The target was a DRTGG domain-containing protein from Bacillota, and the sequence used may represent just one of its domains. Its site combined helices, strands and loops, with aromatic side chains lying among charged ones.

Target sequence: MVVNDLITILKGRCIASDSKINREIQYVFCCDTLKVVDDKASSDYAWVNSNVDKTSIDLAVKKSLSCIVIPYDITIEEDVIKYAEQNEIPIVSTGYCSYKVCSKIYEAFKERT

The binder was an antibody Fv that began as: VH: EVKLVESGGGLVQPGGSLSLSCAASGFTFSDYAMTWVRQPPGKALEWLALIGNEIEGGTTEYSASVKGRFTISRDNSQSILYLQMNALRAEDSATYYCTRSKTIFSPSDYWGQGTTLTVSS VL: DIQMTQSPASLSVSVGETVTITCRATKNVWSSLAWYQQKQGRSPQLLVYAASTLKDGVPSRFSGSGSGTQFSLRINSLQSEDFGNYYCQHNLGGSRTFGGGTKLEIK

Here is the predicted structure of the unmutated complex.
Amino acid sequence: MVVNDLITILKGRCIASDSKINREIQYVFCCDTLKVVDDKASSDYAWVNSNVDKTSIDLAVKKSLSCIVIPYDITIEEDVIKYAEQNEIPIVSTGYCSYKVCSKIYEAFKERT
Amino acid sequence: EVKLVESGGGLVQPGGSLSLSCAASGFTFSDYAMTWVRQPPGKALEWLALIGNEIEGGTTEYSASVKGRFTISRDNSQSILYLQMNALRAEDSATYYCTRSKTIFSPSDYWGQGTTLTVSS
Amino acid sequence: DIQMTQSPASLSVSVGETVTITCRATKNVWSSLAWYQQKQGRSPQLLVYAASTLKDGVPSRFSGSGSGTQFSLRINSLQSEDFGNYYCQHNLGGSRTFGGGTKLEIK
């Protein structure tokens, strides 16, 4: 499964680093607490995060995450989008709530279509 | 160096039981999902079971061919993967491989050498 | 479970030729497909994951393609070390079935 698959699953949009949507997704991590993400997330994870800022991008680079997923159609600052582009971190935006994001991705991984 | 070493294969009568083990080294065992795959002589690979890593809560899944007869388990403190096989049948005769995956949704990136089970009347 | 149909079952080809092996899934597996090589008497080795990403150390003459239900492994300019068996597998967690395999033999 790759980032581009998540765009389809979540009826979403890639809002940063759309040249990197072929990165593999090996797991999904849903947590807004940066310390927990730093301790527990691993490379090639998709990160469901409702509070994306430049620190989130730095952490995604540090942990080699595959992408960040933004639920609720939350708008993030343009300078954060530019920072994600510069650091080659894909950002996928969706209107789904965080619960629906996780359930849709889990269904696709476990039950497939 | 990542290393997976299966053991416990042998000759068993139909209806018998056998436990396989896989000793893992060269990586942090609890960070990885593990799988069992078998191959009957001259035939295709068959996935049997998986067990998740620590973040995945050690969740398990089984192929329909072994569900209810086989049990996958792991001991993270000893870095050992297990497969308990009950109600063995002639069609269970195969080489059994231990494999590593980063997650339960990832491919098998390292394979052991295999251990051979023969079920014969 | 998702069934994987792999074709051809065998190929007899010469060094330097180009081959394509195909894999079909009975349901959408997205890009969650891997290719493995198994040389005679050896354990399988991962070649391609996520449909088209080469594992580190795999020669660039190998390429994977496809998504959804149809996938291909292409081997350009076959080398003598490429002969053996090839398997596709989907990596979805509910089942992780392999294709029936393709035996690649020297002509």

Residues are numbered sequentially along each chain, not by an antibody scheme, and the binder's are marked heavy or light. All structures and effects were computed, so each outcome rests on a prediction and not on an assay.

In the starting design, which served as the first lead, CDR-H3 lay against target Gln26, Tyr27 and Phe109. CDR-L1 covered the target's N-terminal region, and heavy Glu61 formed a salt bridge with target Lys110.

Predicted affinity following heavy Ile55→Phe turned out lower. This CDR-H2 isoleucine had rested against target Lys40, whose long aliphatic stem can suit a branched hydrocarbon. A ring may have fitted less well, but the variant could not be placed reliably on the target, so its contacts were unknown.

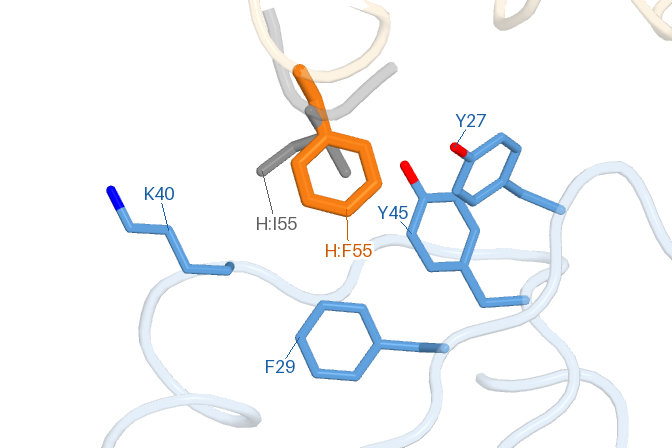
Heavy Ile55→Phe is shown with the old side chain in gray, the new one in orange, and target Tyr27, Phe29, Lys40 and Tyr45 in blue. Each close-up shows one of several predicted models, with close polar atoms joined by dashes; a bond that most other predictions lack is treated as absent in the text.

The design bearing light Ser95→Tyr underperformed the current lead in predicted binding. The CDR-L3 serine had made no consistent contact with the target, and the variant gave no dependable binding geometry. Contacts therefore did not explain the loss, although a large ring might have crowded the loop.

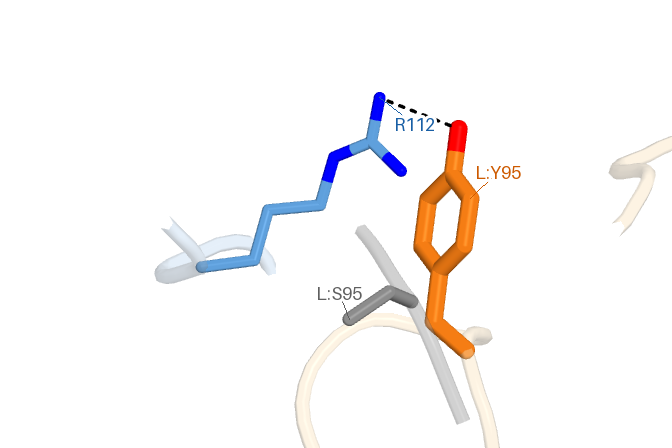
Light Ser95→Tyr is shown with target Arg112.

Applied together, heavy Ile55→Phe and light Tyr49→Phe were predicted to be detrimental to binding. Light Tyr49, a framework residue, had leaned on target Glu24, and the substitution removed its hydroxyl. The new pose was uncertain. Because the heavy substitution had already been unfavorable alone, this design said little about the light one.

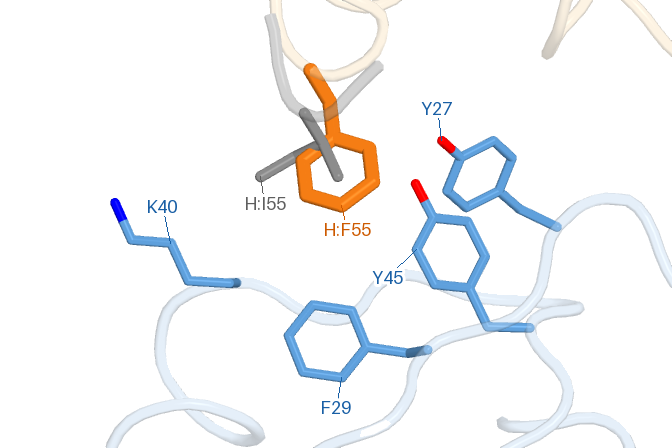
Heavy Ile55→Phe appears among target Tyr27, Phe29, Lys40 and Tyr45.

The light Trp30→Phe variant, built from the current lead, was modelled as the weaker binder. The CDR-L1 tryptophan had spread across target Met1, Asp5, Thr8, Ile9 and Ala108. A smaller ring probably could not span so broad a patch, though no trustworthy pose emerged to confirm this.

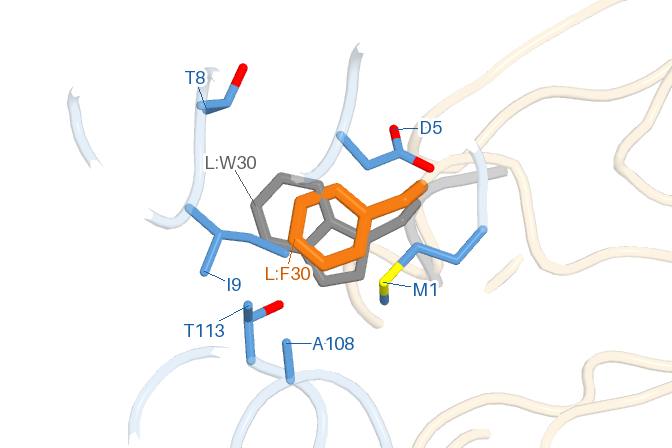
Light Trp30→Phe is laid onto the earlier design's pose, beside target Met1, Asp5, Thr8, Ile9 and Ala108.

Relative to the current lead, heavy Ile55→Trp made the Fv a poorer predicted binder. Once again the side chain next to target Lys40 became aromatic, and once again the complex was poorly defined. Together, the phenylalanine and tryptophan results suggested that this position tolerated bulky rings badly.

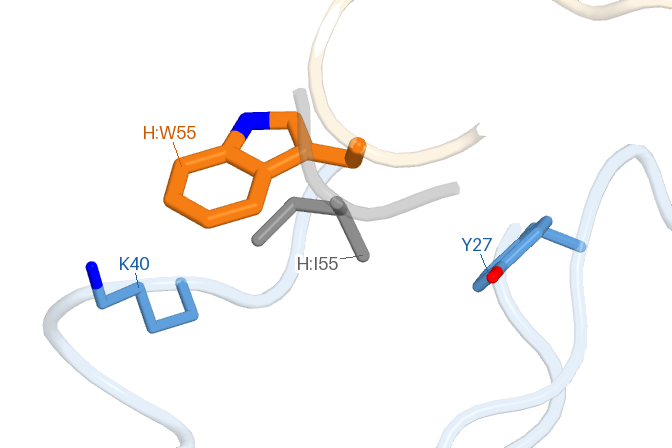
Heavy Ile55→Trp is shown with target Tyr27 and Lys40.

Computed affinity following heavy Ile55→Phe with light Leu92→Lys turned out lower. Light Leu92 in CDR-L3 had made hydrophobic contact with target Phe109, and the variant's placement was too doubtful to show what lysine did there. Since the heavy substitution could have caused the loss by itself, the lysine could not be judged. The starting design remained the lead.

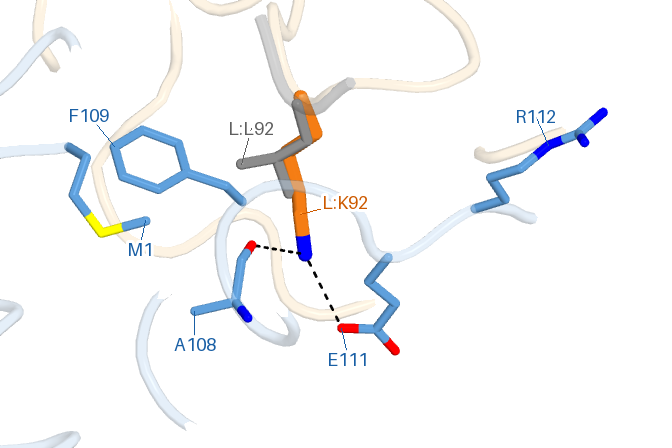
Light Leu92→Lys is shown near target Ala108, Phe109 and Glu111.

The design bearing heavy Pro107→Lys and light Leu92→Lys far outperformed the current lead in predicted binding. Heavy Pro107 in CDR-H3 had only grazed target Glu24, whereas lysine lay along it and formed a salt bridge. Light Lys92 kept the contact with target Phe109 and added a hydrogen bond to the backbone of target Ala108. Lysine plausibly suited both places because its stem can pack while its amine reaches an oxygen, though the gain could not be divided between them. Both substitutions were carried forward.

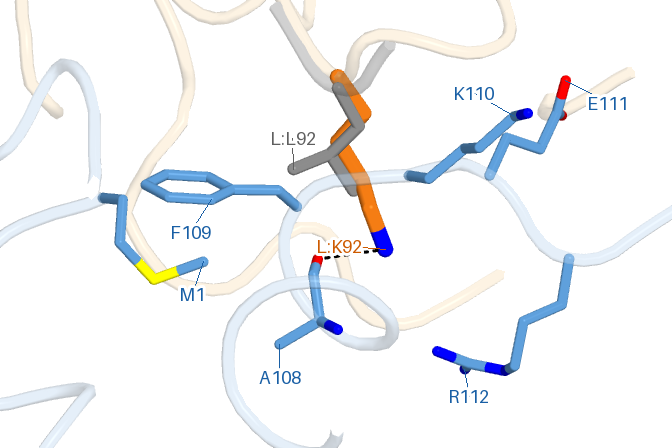
Light Leu92→Lys appears with target Met1 and the stretch from Ala108 to Arg112.

Applied to this new lead, heavy Ile104→Pro and light Tyr49→Phe were predicted to be beneficial for binding. Neither residue at heavy 104 contacted the target consistently, and light Phe49 rested on target Glu24 as tyrosine had. The differences lay elsewhere: heavy Ile55 reached target Phe29, heavy Glu56 gained a hydrogen bond to target Tyr27, and light Lys92 met target Lys110 while losing its hydrogen bond to target Ala108. Proline may have stiffened CDR-H3 in a useful shape, but neither substitution was tested alone. Both were kept.

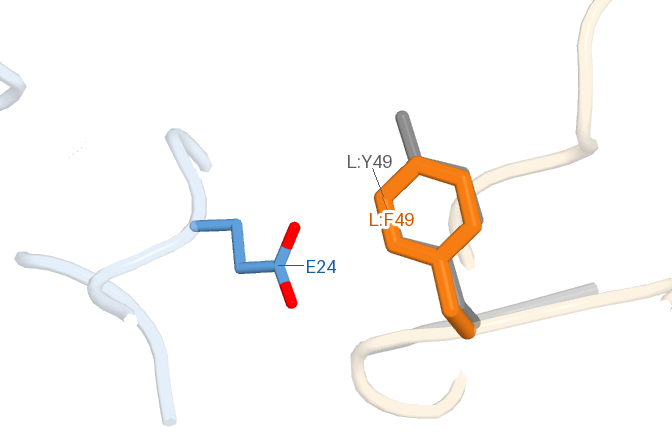
Light Tyr49→Phe is shown beside target Glu24.

A variant with heavy Lys107→Arg and light Lys92→Leu was built from the current lead and was predicted to be the weaker binder. Arginine preserved the salt bridge to target Glu24 and added a hydrogen bond to target Gln26. Leucine still touched target Phe109 and Glu111 but gave up Ala108 and Lys110, while the backbones of light Ile2 and Gly93 lost hydrogen bonds to target Glu111. Losses on the light chain may have outweighed the gains, although the arginine could also have been at fault. Both lysines stayed.

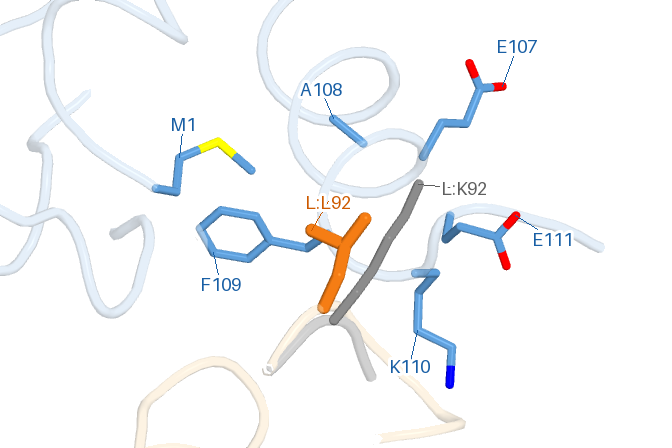
Light Lys92→Leu is shown with target Met1 and Glu107 through Glu111.

Relative to the current lead, light Asn91→His made the Fv a better predicted binder. Neither side chain at this CDR-L3 position engaged the target steadily, and the only change in contacts was that heavy Ser106 ceased packing against target Gln26. That did not account for the gain, which may have come from better support of the loops within the Fv. The histidine was carried forward.

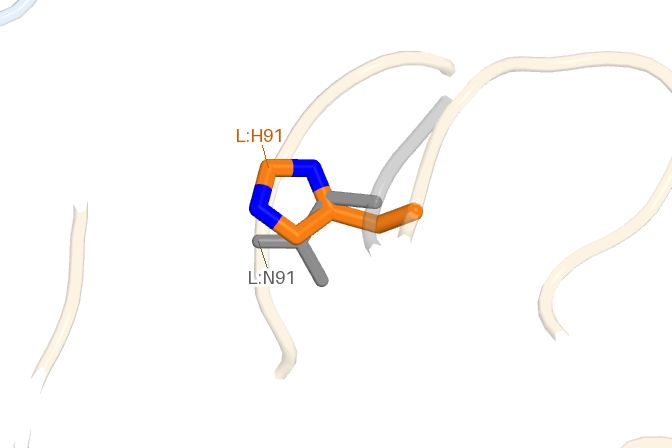
Light Asn91→His is shown with no target residue near enough to be drawn.

Predicted affinity following heavy Glu56→Gln and light Lys92→Asn turned out much lower. In CDR-H2, glutamine still lay against target Tyr27 but lost the hydrogen bond, consistent with an amide being a weaker acceptor than a carboxylate. Asparagine kept target Phe109 and bonded to the backbone of target Ala108, but no longer packed against Ala108 or Lys110. Light Gly93 and Ser95 also lost hydrogen bonds to target Glu111. Either substitution could have driven the decline, and neither was kept.

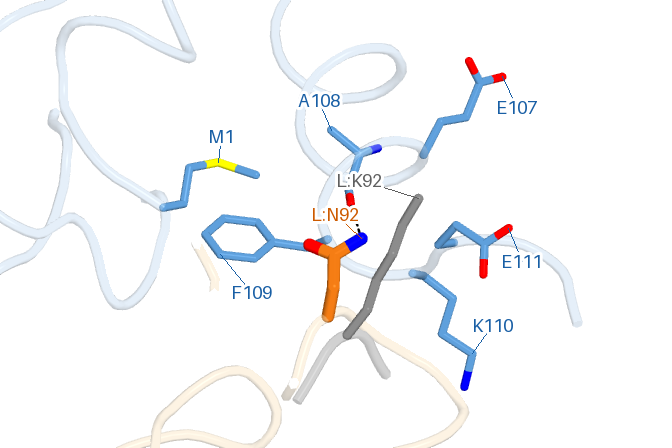
Light Lys92→Asn appears beside target Ala108, Phe109, Lys110 and Glu111.

The design bearing heavy Ser106→Arg and light Gly94→His fell far short of the current lead in computed binding. Heavy Ser106 in CDR-H3 had hydrogen-bonded to target Gln26, while light Gly94 in CDR-L3 had just brushed target Lys110. No reliable arrangement was found for the variant. Crowding by either larger side chain, or loss of glycine's backbone freedom, was a possible cause.

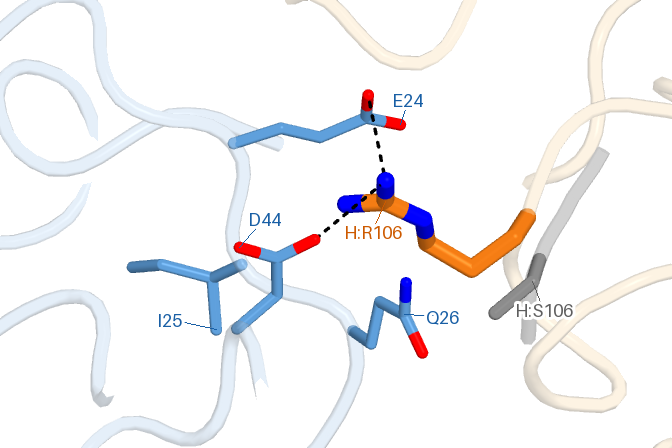
Heavy Ser106→Arg is shown with target Glu24, Ile25, Gln26 and Asp44.

Applied to the current lead, heavy Phe105→Val and heavy Ser106→Thr were predicted to be strongly detrimental to binding. The CDR-H3 phenylalanine had nestled among target Tyr27, Tyr106 and Phe109, whereas valine reached only Phe109. Threonine touched target Gln26 without making serine's hydrogen bond. The design thus gave up both aromatic packing and a polar contact, and either may have mattered.

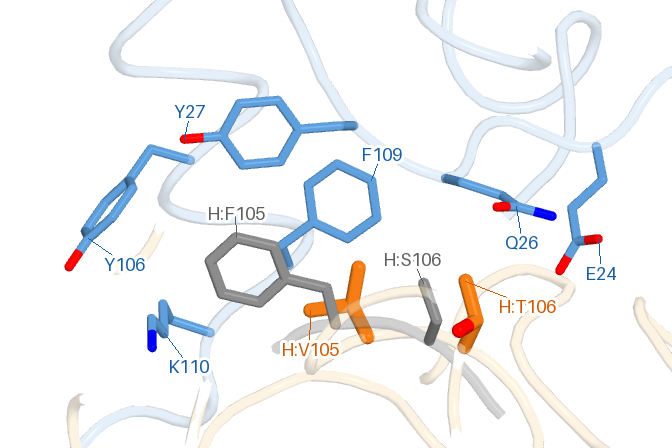
Heavy Phe105→Val and Ser106→Thr are shown with target Gln26, Tyr27, Tyr106 and Phe109.

The variant with heavy Thr103→Tyr and heavy Lys107→Asn, built from the same lead, was modelled as much the weaker binder. Heavy Thr103 in CDR-H3 had hydrogen-bonded to the backbone of target Gln26 and fitted against Gln26 and Tyr27, a close approach that tyrosine probably could not copy. Neutral asparagine could not replace the salt bridge to target Glu24. With the new pose unsettled and both positions changed, the cause could not be narrowed further.

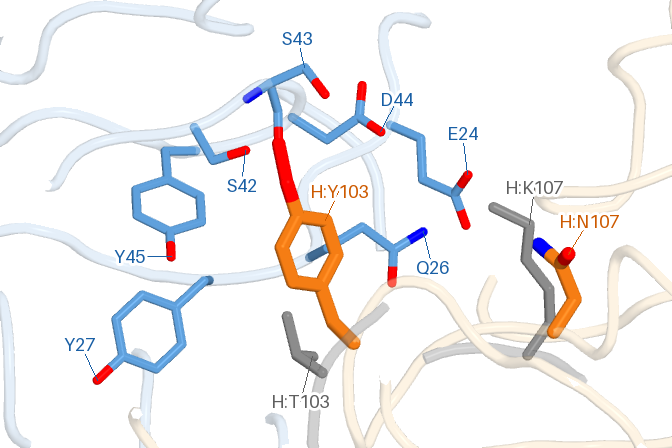
Heavy Thr103→Tyr and Lys107→Asn appear with target Glu24, Gln26, Tyr27 and Ser42 through Tyr45.

Relative to the current lead, heavy Ile55→Phe with heavy Phe105→Val made the Fv a far poorer predicted binder. Heavy Phe55 kept isoleucine's contact with target Phe29 and added Tyr27. Heavy Val105 touched target Phe109 and Lys110 but let go of Tyr27 and Tyr106, and light Gly93 lost its backbone hydrogen bond with target Glu111. A ring added in CDR-H2 apparently did not make up for one removed from CDR-H3, and may have carried its own cost.

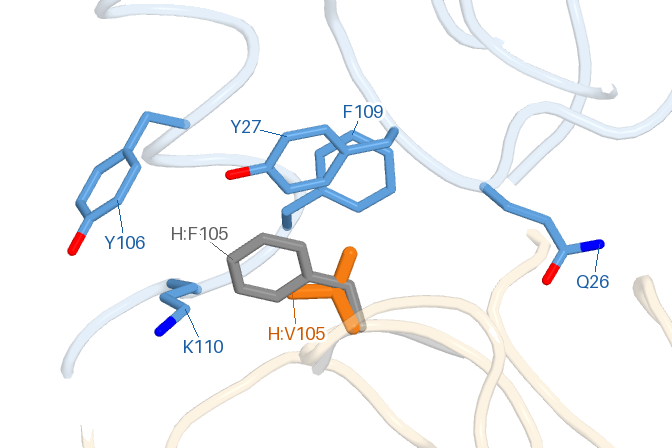
Heavy Phe105→Val is shown among target Gln26, Tyr27, Tyr106, Phe109 and Lys110.

The best design overall carried heavy Ile104→Pro and Pro107→Lys with light Tyr49→Phe, Asn91→His and Leu92→Lys. It was predicted to bind far better than the starting Fv, through a confidently modelled interface.

Its sequence was: VH: EVKLVESGGGLVQPGGSLSLSCAASGFTFSDYAMTWVRQPPGKALEWLALIGNEIEGGTTEYSASVKGRFTISRDNSQSILYLQMNALRAEDSATYYCTRSKTPFSKSDYWGQGTTLTVSS VL: DIQMTQSPASLSVSVGETVTITCRATKNVWSSLAWYQQKQGRSPQLLVFAASTLKDGVPSRFSGSGSGTQFSLRINSLQSEDFGNYYCQHHKGGSRTFGGGTKLEIK

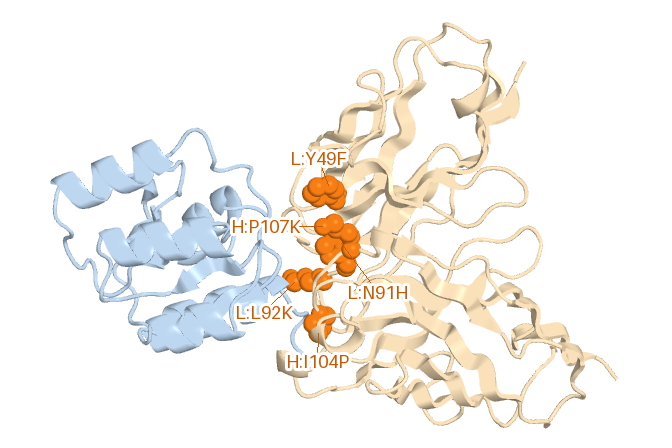
The whole final complex is shown with the target in pale blue, the binder in pale orange, and the side chains that differ from the start as orange spheres.

For this target, the predictions favored a pair of lysines: heavy 107 facing target Glu24, and light 92 lying along target Ala108 to Lys110. They favored large aromatics at light 30, where tryptophan covered the target's N-terminal helix, and probably at heavy 105, where phenylalanine met target Tyr27, Tyr106 and Phe109. The preferred designs also kept the small hydrogen-bonding residues heavy Thr103 and Ser106 at target Gln26, and the heavy Glu56 carboxylate at target Tyr27, although these were altered only in double substitutions. Changes that added no contact of their own were favored too, namely light His91 and the pairing of heavy Pro104 with light Phe49.

The predictions disfavored aromatic rings at heavy 55, tyrosine at light 95 and a smaller ring at light 30. They went strongly against combinations that shrank heavy Phe105, removed the charge from heavy 56, heavy 107 or light 92, or enlarged the small loop residues lying against the target.